User: The target is a muconolactone isomerase domain-containing protein from Bacteroidota.

Target sequence: MSEEVFDMKTQFMVEMFLPEELEMSFMRMIPAHRAYINELISSGQIISYSISFDRSKGWIIFLADNAADVLDIVQQFPIHQFITIEIHELFIHDGEAYRFPKLNFN

Starting minibinder: SRVERSVRRFGRRLERAFNRFARGRSRRQRRIGERREYRVDKVAELSPRNEEAAEELVEILEEALELNSKTDGDYLTILSLLEMSAEFLSR

This is the structural model for those sequences.
């Protein structure tokens, strides 16, 4: 049996630290960045994407094989040059997202 | 100026397009949006000193309405861009 029959992906939390000062160069990237995030959500690589109310931080839960793959994806973010991150493999990930269809959260 | 008139025209178009998009959002999402101050018309109220920045911000907002206009996350993203634009232009 191949390992592809059993999904070996795990979940990773990425904490993003966003710029404190507004710069045009950062704002210019946001539409493309959101579109890329939408692609990753649609493909199932991002499970959740959250931005703090003051826009200082973001939290992303990825489904991935390892942290190196997560880093590769984050490095492709249009905003990657403006952020720093921390990556944490998750032991427990639970929440109401698995108790309601995603379409009902709109 | 010509740029000022162009930005005001685009600002009104952006506000109408955004408001149509916003009406399609859930009541909860609209309430979250109401907690944020946003001013599409503030982009159109430019002084001559901000004309170049305002033109770029209008282009950014137009791109967002093209690329990010389907989901609740898109709605909140556009709201944040409006807020950031207003903050940037108020300097």
């Amino acid at each position: 049996m191949s390992e592809e029959v059993f999904d070996m992906k795990t979940q990773f939390m990425v904490e993003m630290f966003l710029p404190e000062e507004l710069e045009m160069s950062f704002m210019r990237m946001i539409p493309a960045h959101r579109a890329y995030i939408n692609e990753l959500i649609s493909s199932g690589q991002i499970i959740s994407y959250s931005i703090s109310f003051d826009r200082s931080k973001g939290w992303i839960i990825f489904l991935a094989d390892n942290a190196a793959d997560v880093l590769d994806i984050v490095q492709q973010f249009p905003i990657h040059q403006f952020i720093t991150i921390e990556i944490h493999e998750l032991f427990i990930h639970d929440g109401e997202a698995y108790r309601f269809p995603k379409l009902n959260f709109n | 100026s010509r740029v000022e008139r162009s930005v005001r025209r685009f600002g009104r178009r952006l506000e109408r397009a955004f408001n149509r998009f916003a009406r399609g959002r859930s009541r909860r999402q609209r309430r979250i949006g109401e907690r944020r101050e946003y001013r599409v018309d503030k982009v159109a109220e430019l002084s001559p000193r901000n004309e170049e920045a305002a033109e770029e911000l209008v282009e950014i907002l137009e791109e967002a309405l093209e690329l990010n206009s389907k989901t609740d996350g898109d709605y909140l993203t556009i709201l944040s861009l409006l807020e950031m634009s207003a903050e940037f232009l108020s300097r």

Model: Every structure and binding outcome discussed here is a computational prediction, not a measurement.

User: Before I order S6R, R23P and T71S together, do they hurt binding?

Model: No, they are predicted to help greatly, and this becomes the running best. Binder positions 6 (helix 1) and 23 (a loop) make no steady target contact. Loop residue Thr71 grazes target Arg34 and Asn38, while the smaller serine grazes only Arg34. Binder Arg35 and Arg36 also release target Phe53. These contacts don't explain the gain.

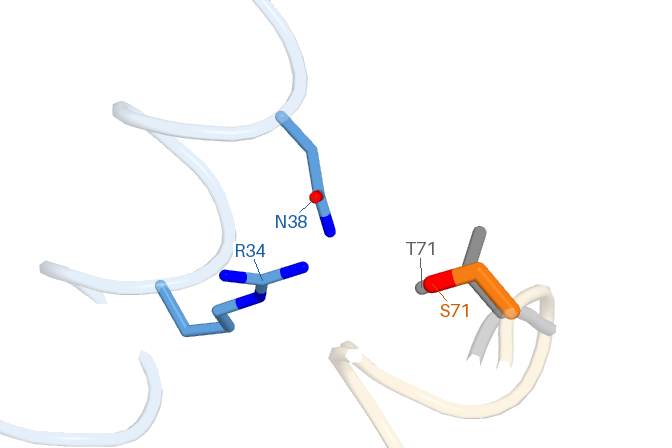
T71S near target Arg34 and Asn38, with the old side chain gray, the new one orange and target residues blue. Only one of the repeated predictions is pictured each time, with dashes for its possible hydrogen bonds; a bond that most other predictions lack is treated as absent in the text.

User: What would you expect V7I, N50D and K70R to do to binding?

Model: Probably weaken it. Position 7 in helix 1 and loop positions 50 and 70 have no steady target contact before or after, so the cause is unclear.

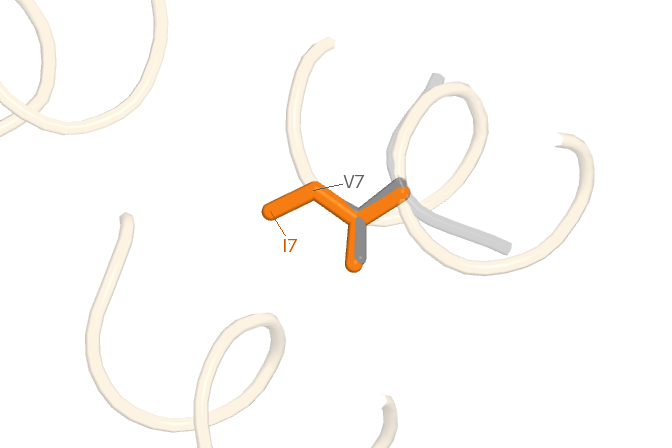
V7I, with no target residue close enough to draw.

User: Statement: R28K with N50D would impair recognition. True?

Model: True, predicted recognition suffers badly. Neither binder position 28, in helix 2, nor 50 holds the target. Elsewhere, binder Asp74 loses its salt bridge to target Arg34, a possible indirect cost.

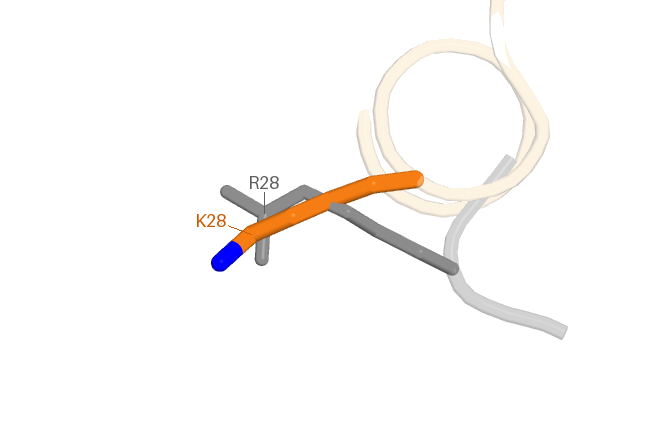
R28K, with no target residue nearby.

User: True or false: V7I and N50D, without K70R, would boost affinity.

Model: False; predicted affinity falls sharply, though neither residue gains or loses a steady contact. The milder decline with K70R suggests that substitution cushions the loss.

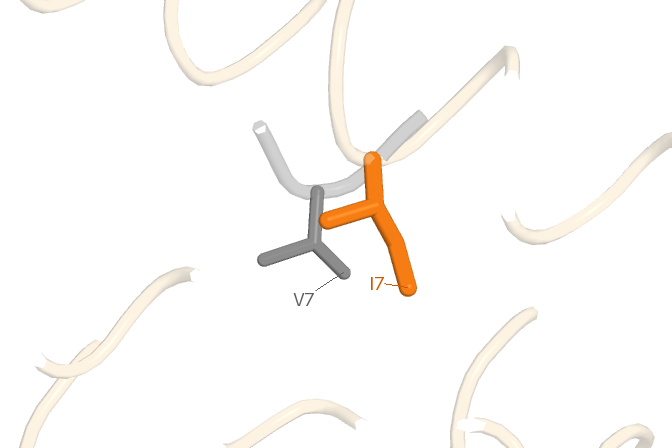
V7I, with no target residue in drawing range.

User: True or false: with E63D, L67F and E87R, the binder falls behind the running best.

Model: False; it is predicted to bind about as well, and the running best stays. In helix 3, the shorter Asp63 and bulkier Phe67 both lose contact with target Pro31. In helix 4, Arg87 still rests against target Leu22 but forfeits glutamate's salt bridge to Arg55. A new hydrogen bond from binder Ser80 to Arg55 may compensate.

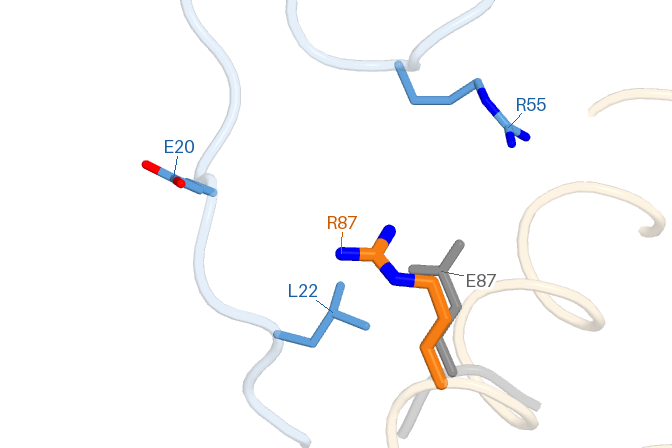
E87R with target Glu20, Leu22 and Arg55.

User: Before ordering I60R, E87I and F88L, should I expect binding to suffer?

Model: Yes, severely, according to the prediction, which finds no reliable placement for the binder. In the running best, helix 3's Ile60 nestles against target Met27, Arg28 and Pro31, Glu87 pairs with Arg55, and Phe88 meets Glu23 and Met24. Arginine at 60 would put positive charge on a greasy patch beside target Arg28, a plausible but unisolated cause.

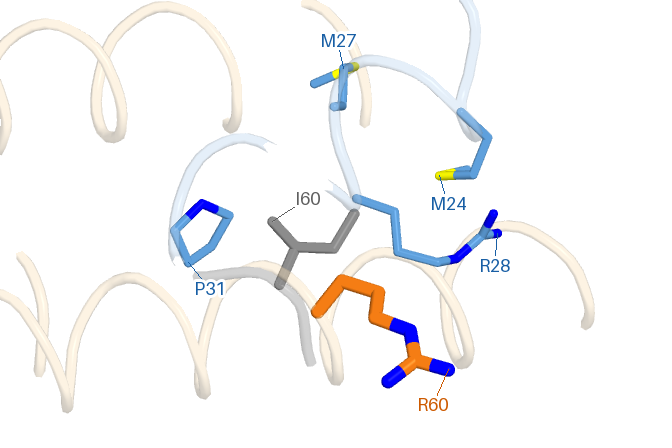
I60R laid onto the earlier design's pose, with target Met24, Met27, Arg28 and Pro31.

User: What would R27A, R39Q and S85A do to binding strength?

Model: Probably nothing, so they aren't carried forward. Binder positions 27 and 39, in helix 2, make no steady contact, and either small residue at 85 only brushes target Met27. Binder Arg91 loses its hydrogen bond to target Leu22, perhaps offset by new packing against Phe53 and Met27.

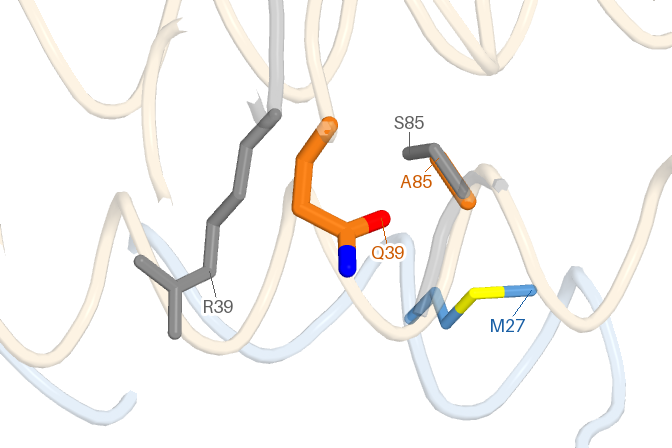
S85A and R39Q, with target Met27.

User: Statement: R25P with N50D would impair recognition. True?

Model: True, modelled recognition is far poorer. Neither loop position holds the target, yet binder Asn68 and Asp74 lose their packing and salt bridge, respectively, with target Arg34. N50D recurs in these declines, making it suspect, though it never appears alone.

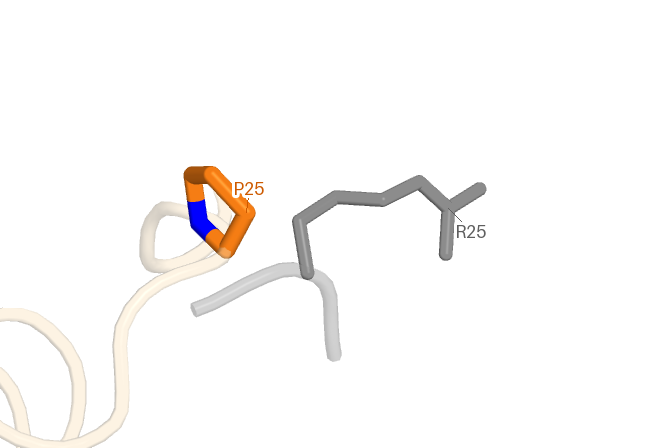
R25P, with the old binder laid onto the new pose and no target residue nearby.

User: True or false: R27T, D74H and M84I would raise affinity.

Model: False; computed affinity drops steeply. Position 27 remains out of contact. In helix 4, the mostly neutral His74 loses aspartate's salt bridge to target Arg34 and hydrogen bond to Asn38. The shorter, branched Ile84 keeps methionine's contacts with target Leu22, Met27 and Arg55 but misses Ile30. Either loss could matter.

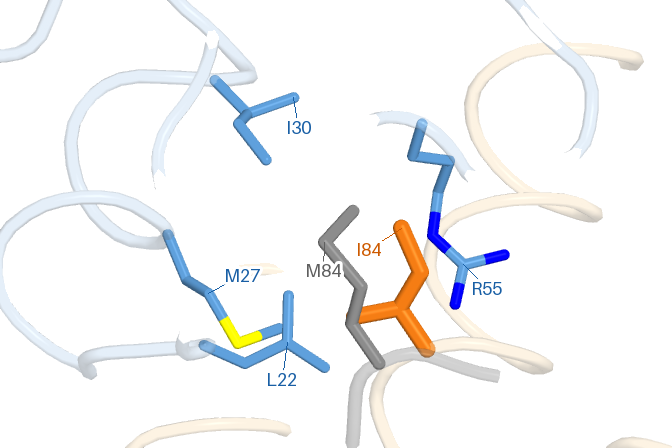
M84I with target Leu22, Met27, Ile30 and Arg55.

User: True or false: with L81Y and F88I, the binder no longer matches the running best.

Model: True, it is predicted to bind less well. In helix 4, Tyr81 keeps leucine's contact with target Ile30 and adds Met27, while Ile88 trades phenylalanine's Glu23 and Met24 contacts for Leu22 and Met27. Tyrosine may crowd this hydrophobic patch, or the ring at 88 may be missed.

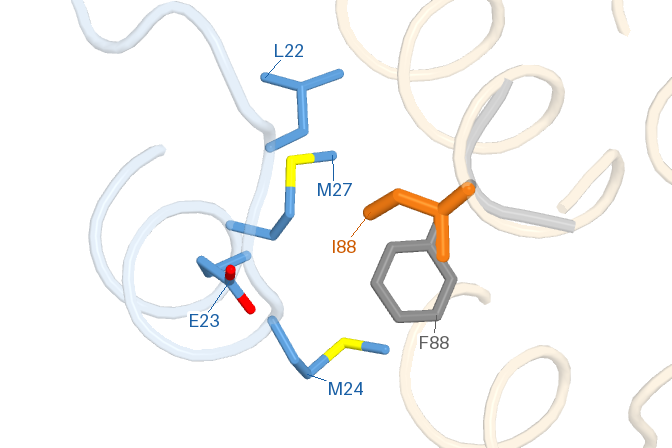
F88I with target Leu22, Glu23, Met24 and Met27.

User: Before L67F and E83R go on the order sheet, do they hurt binding?

Model: Yes, predicted binding suffers. Phe67 again leaves target Pro31. Helix 4's Arg83 reaches target Phe53 but replaces a salt bridge to Arg55 with like charges side by side, and binder Asp74 releases Arg34. Since L67F appeared in a neutral step, the charge reversal seems the likelier cause.

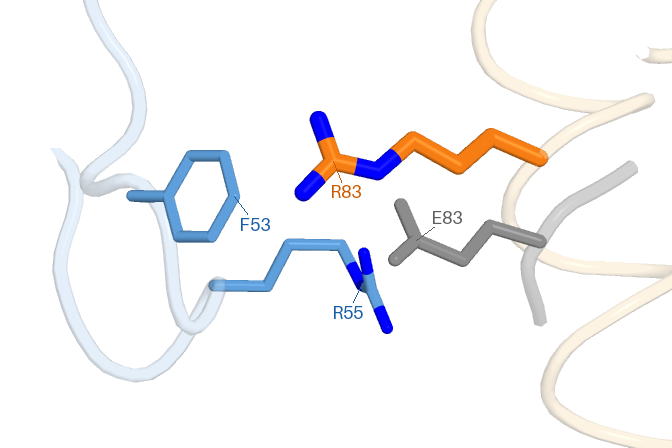
E83R with target Phe53 and Arg55.

User: What do you expect from A53I with N68K?

Model: Probably much weaker binding. Binder position 53, in helix 3, only skims target Met24 either way. Loop residue Asn68 lies against target Arg34, whereas lysine makes no steady contact, perhaps because the positive charges repel.

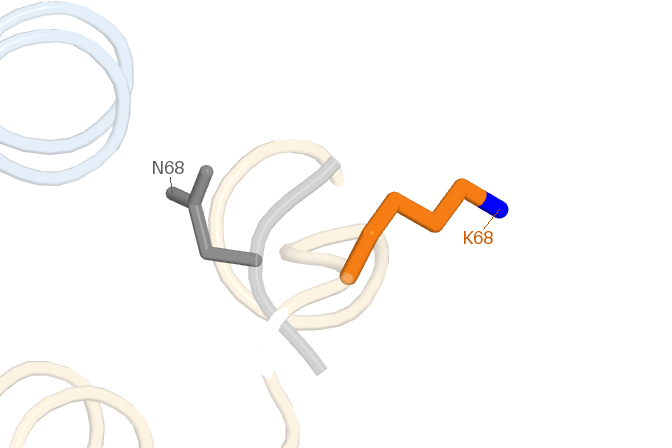
N68K, with the old binder laid onto the new pose and no target residue close enough to draw.

User: Statement: R27K, L81I and E87Q would impair recognition. True?

Model: Not true; predicted recognition holds steady, as does the running best. Lys27 stays out of contact, and Ile81 preserves the hydrophobic contact with target Ile30. Neutral Gln87 keeps target Leu22 but loses the Arg55 salt bridge, while binder Asn68 gains hydrogen bonds to Ala35's backbone and Asn38. Again, the charge at 87 looks dispensable.

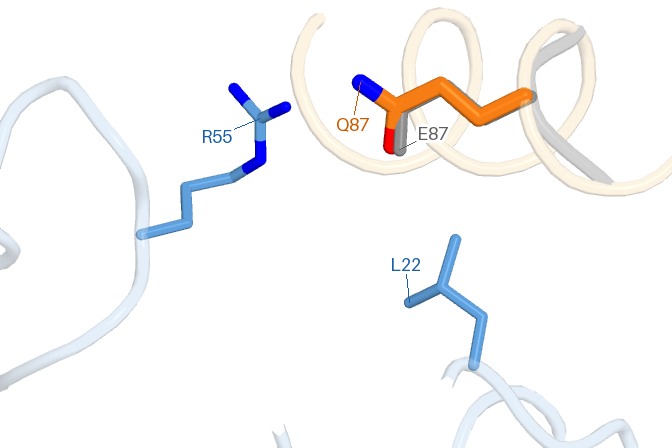
E87Q with target Leu22 and Arg55.

User: True or false: E63K with S71A would boost affinity.

Model: False; modelled affinity goes far down. Lys63 touches target Pro31 as glutamate does, while Ala71 loses serine's faint contact with Arg34. Added positive charge facing this arginine-bearing target helix may hurt, as may losing the loop's hydroxyl.

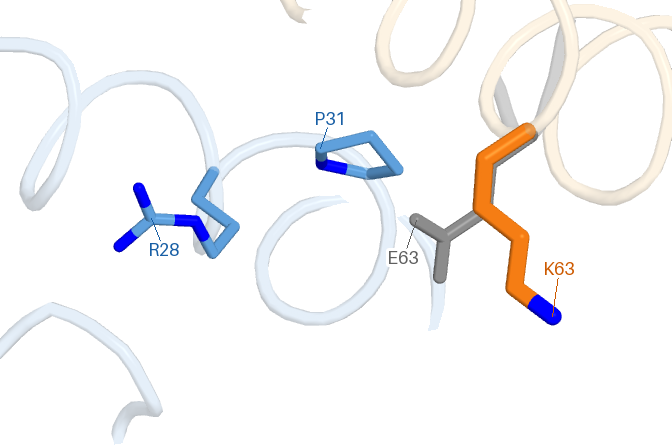
E63K with target Arg28 and Pro31.

User: True or false: with R36L and E66D, the binder trails the running best.

Model: False; it is predicted to bind better and becomes the running best. Neither position 36 (helix 2) nor 66 (helix 3) holds the target, before or after. Binder Asn68 gains packing and a backbone hydrogen bond with target Ala35, plus a hydrogen bond to Asn38. That may help, although the same gains accompanied a neutral step.

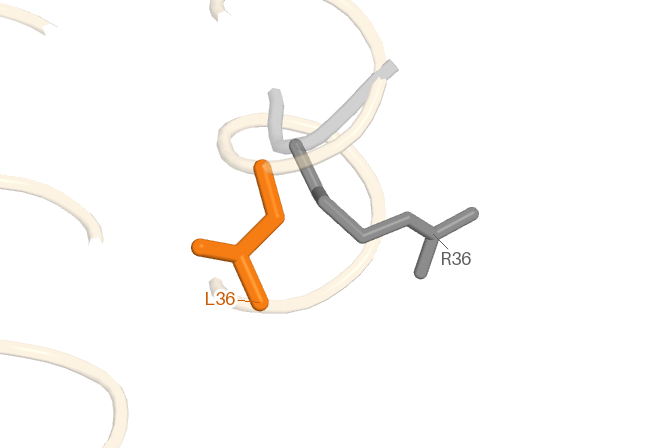
R36L, with no target residue nearby.

User: Before I order A53K with D66E, will they hurt binding?

Model: Yes, the prediction is weaker. The longer Lys53 packs against target Met24, which alanine only skims, and the restored Glu66 makes no steady contact. Binder Asn68, however, loses its backbone hydrogen bonds to target Pro31 and Ala35 and its Arg34 contact, which may outweigh that addition.

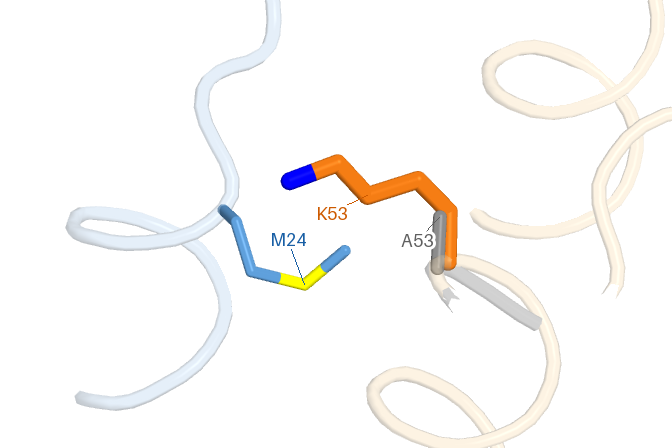
A53K with target Met24.

User: What would L57M, L67A and G73D do to binding?

Model: Probably weaken it. In helix 3, Leu57 spans target Met24 and Met27, but methionine keeps only Met24, and the small Ala67 falls short of Pro31. Helix 4's Asp73, like glycine, merely grazes target Arg34, forming no salt bridge. Thinner hydrophobic packing is a plausible cause.

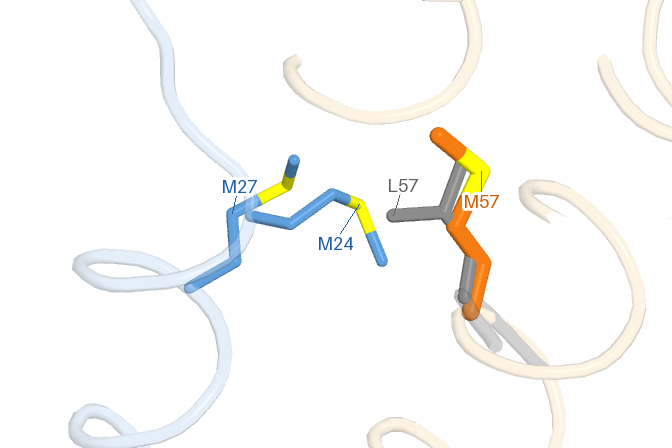
L57M with target Met24 and Met27.

User: Statement: E56I, G73Y and R91A would impair recognition. True?

Model: True, computed recognition declines. Helix 3's Ile56 keeps target Met24 but cannot make glutamate's salt bridge to Arg28. Tyr73 still only brushes Arg34, and terminal Ala91 loses arginine's hydrogen bond to the Leu22 backbone. Binder Asn68 also releases target Ala35 and Asn38, so several polar losses may add up.

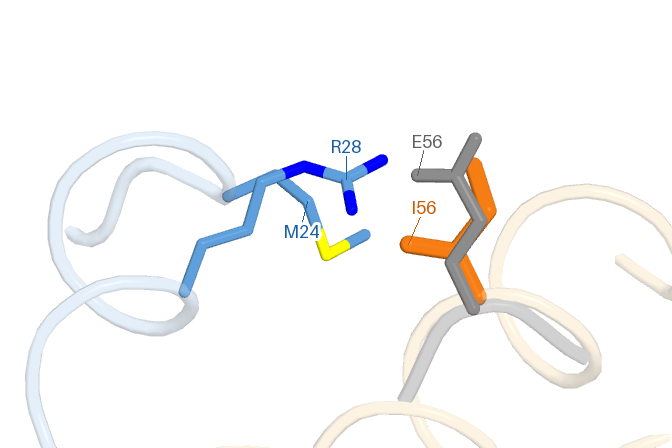
E56I with target Met24 and Arg28.

User: Which design is best overall, and what does this target want?

Model: The best carries S6R, R23P, T71S, R36L and E66D. It has a confidently modelled interface and is predicted to bind far better than the start.

Its sequence: SRVERRVRRFGRRLERAFNRFAPGRSRRQRRIGERLEYRVDKVAELSPRNEEAAEELVEILEEALDLNSKSDGDYLTILSLLEMSAEFLSR

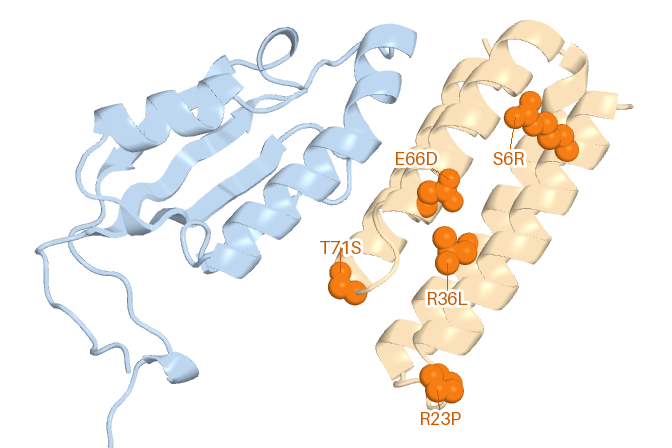
The final complex, with the target pale blue, the binder pale orange and side chains that differ from the start as orange spheres.

Because substitutions come in groups, individual preferences are inferences. The predictions favor a hydrophobic center on helices 3 and 4: binder Leu57, Ile60, Met84, Phe88 and leucine or isoleucine at 81, covering target Leu22, Met24, Met27, Ile30 and Pro31.

Around it, they favor acidic binder residues facing target arginines: Glu56 for Arg28, Asp74 for Arg34 and Glu83 for Arg55. Binder Asn68 supplies a neutral amide for hydrogen bonds to the target helix, while position 87 appears to tolerate glutamine or arginine.

They disfavor designs with positive charge at binder positions 60, 63, 68 or 83, reshaped central packing, or Asp50. Positions outside the interface also deserve attention, since none of the retained substitutions makes a steady target contact itself.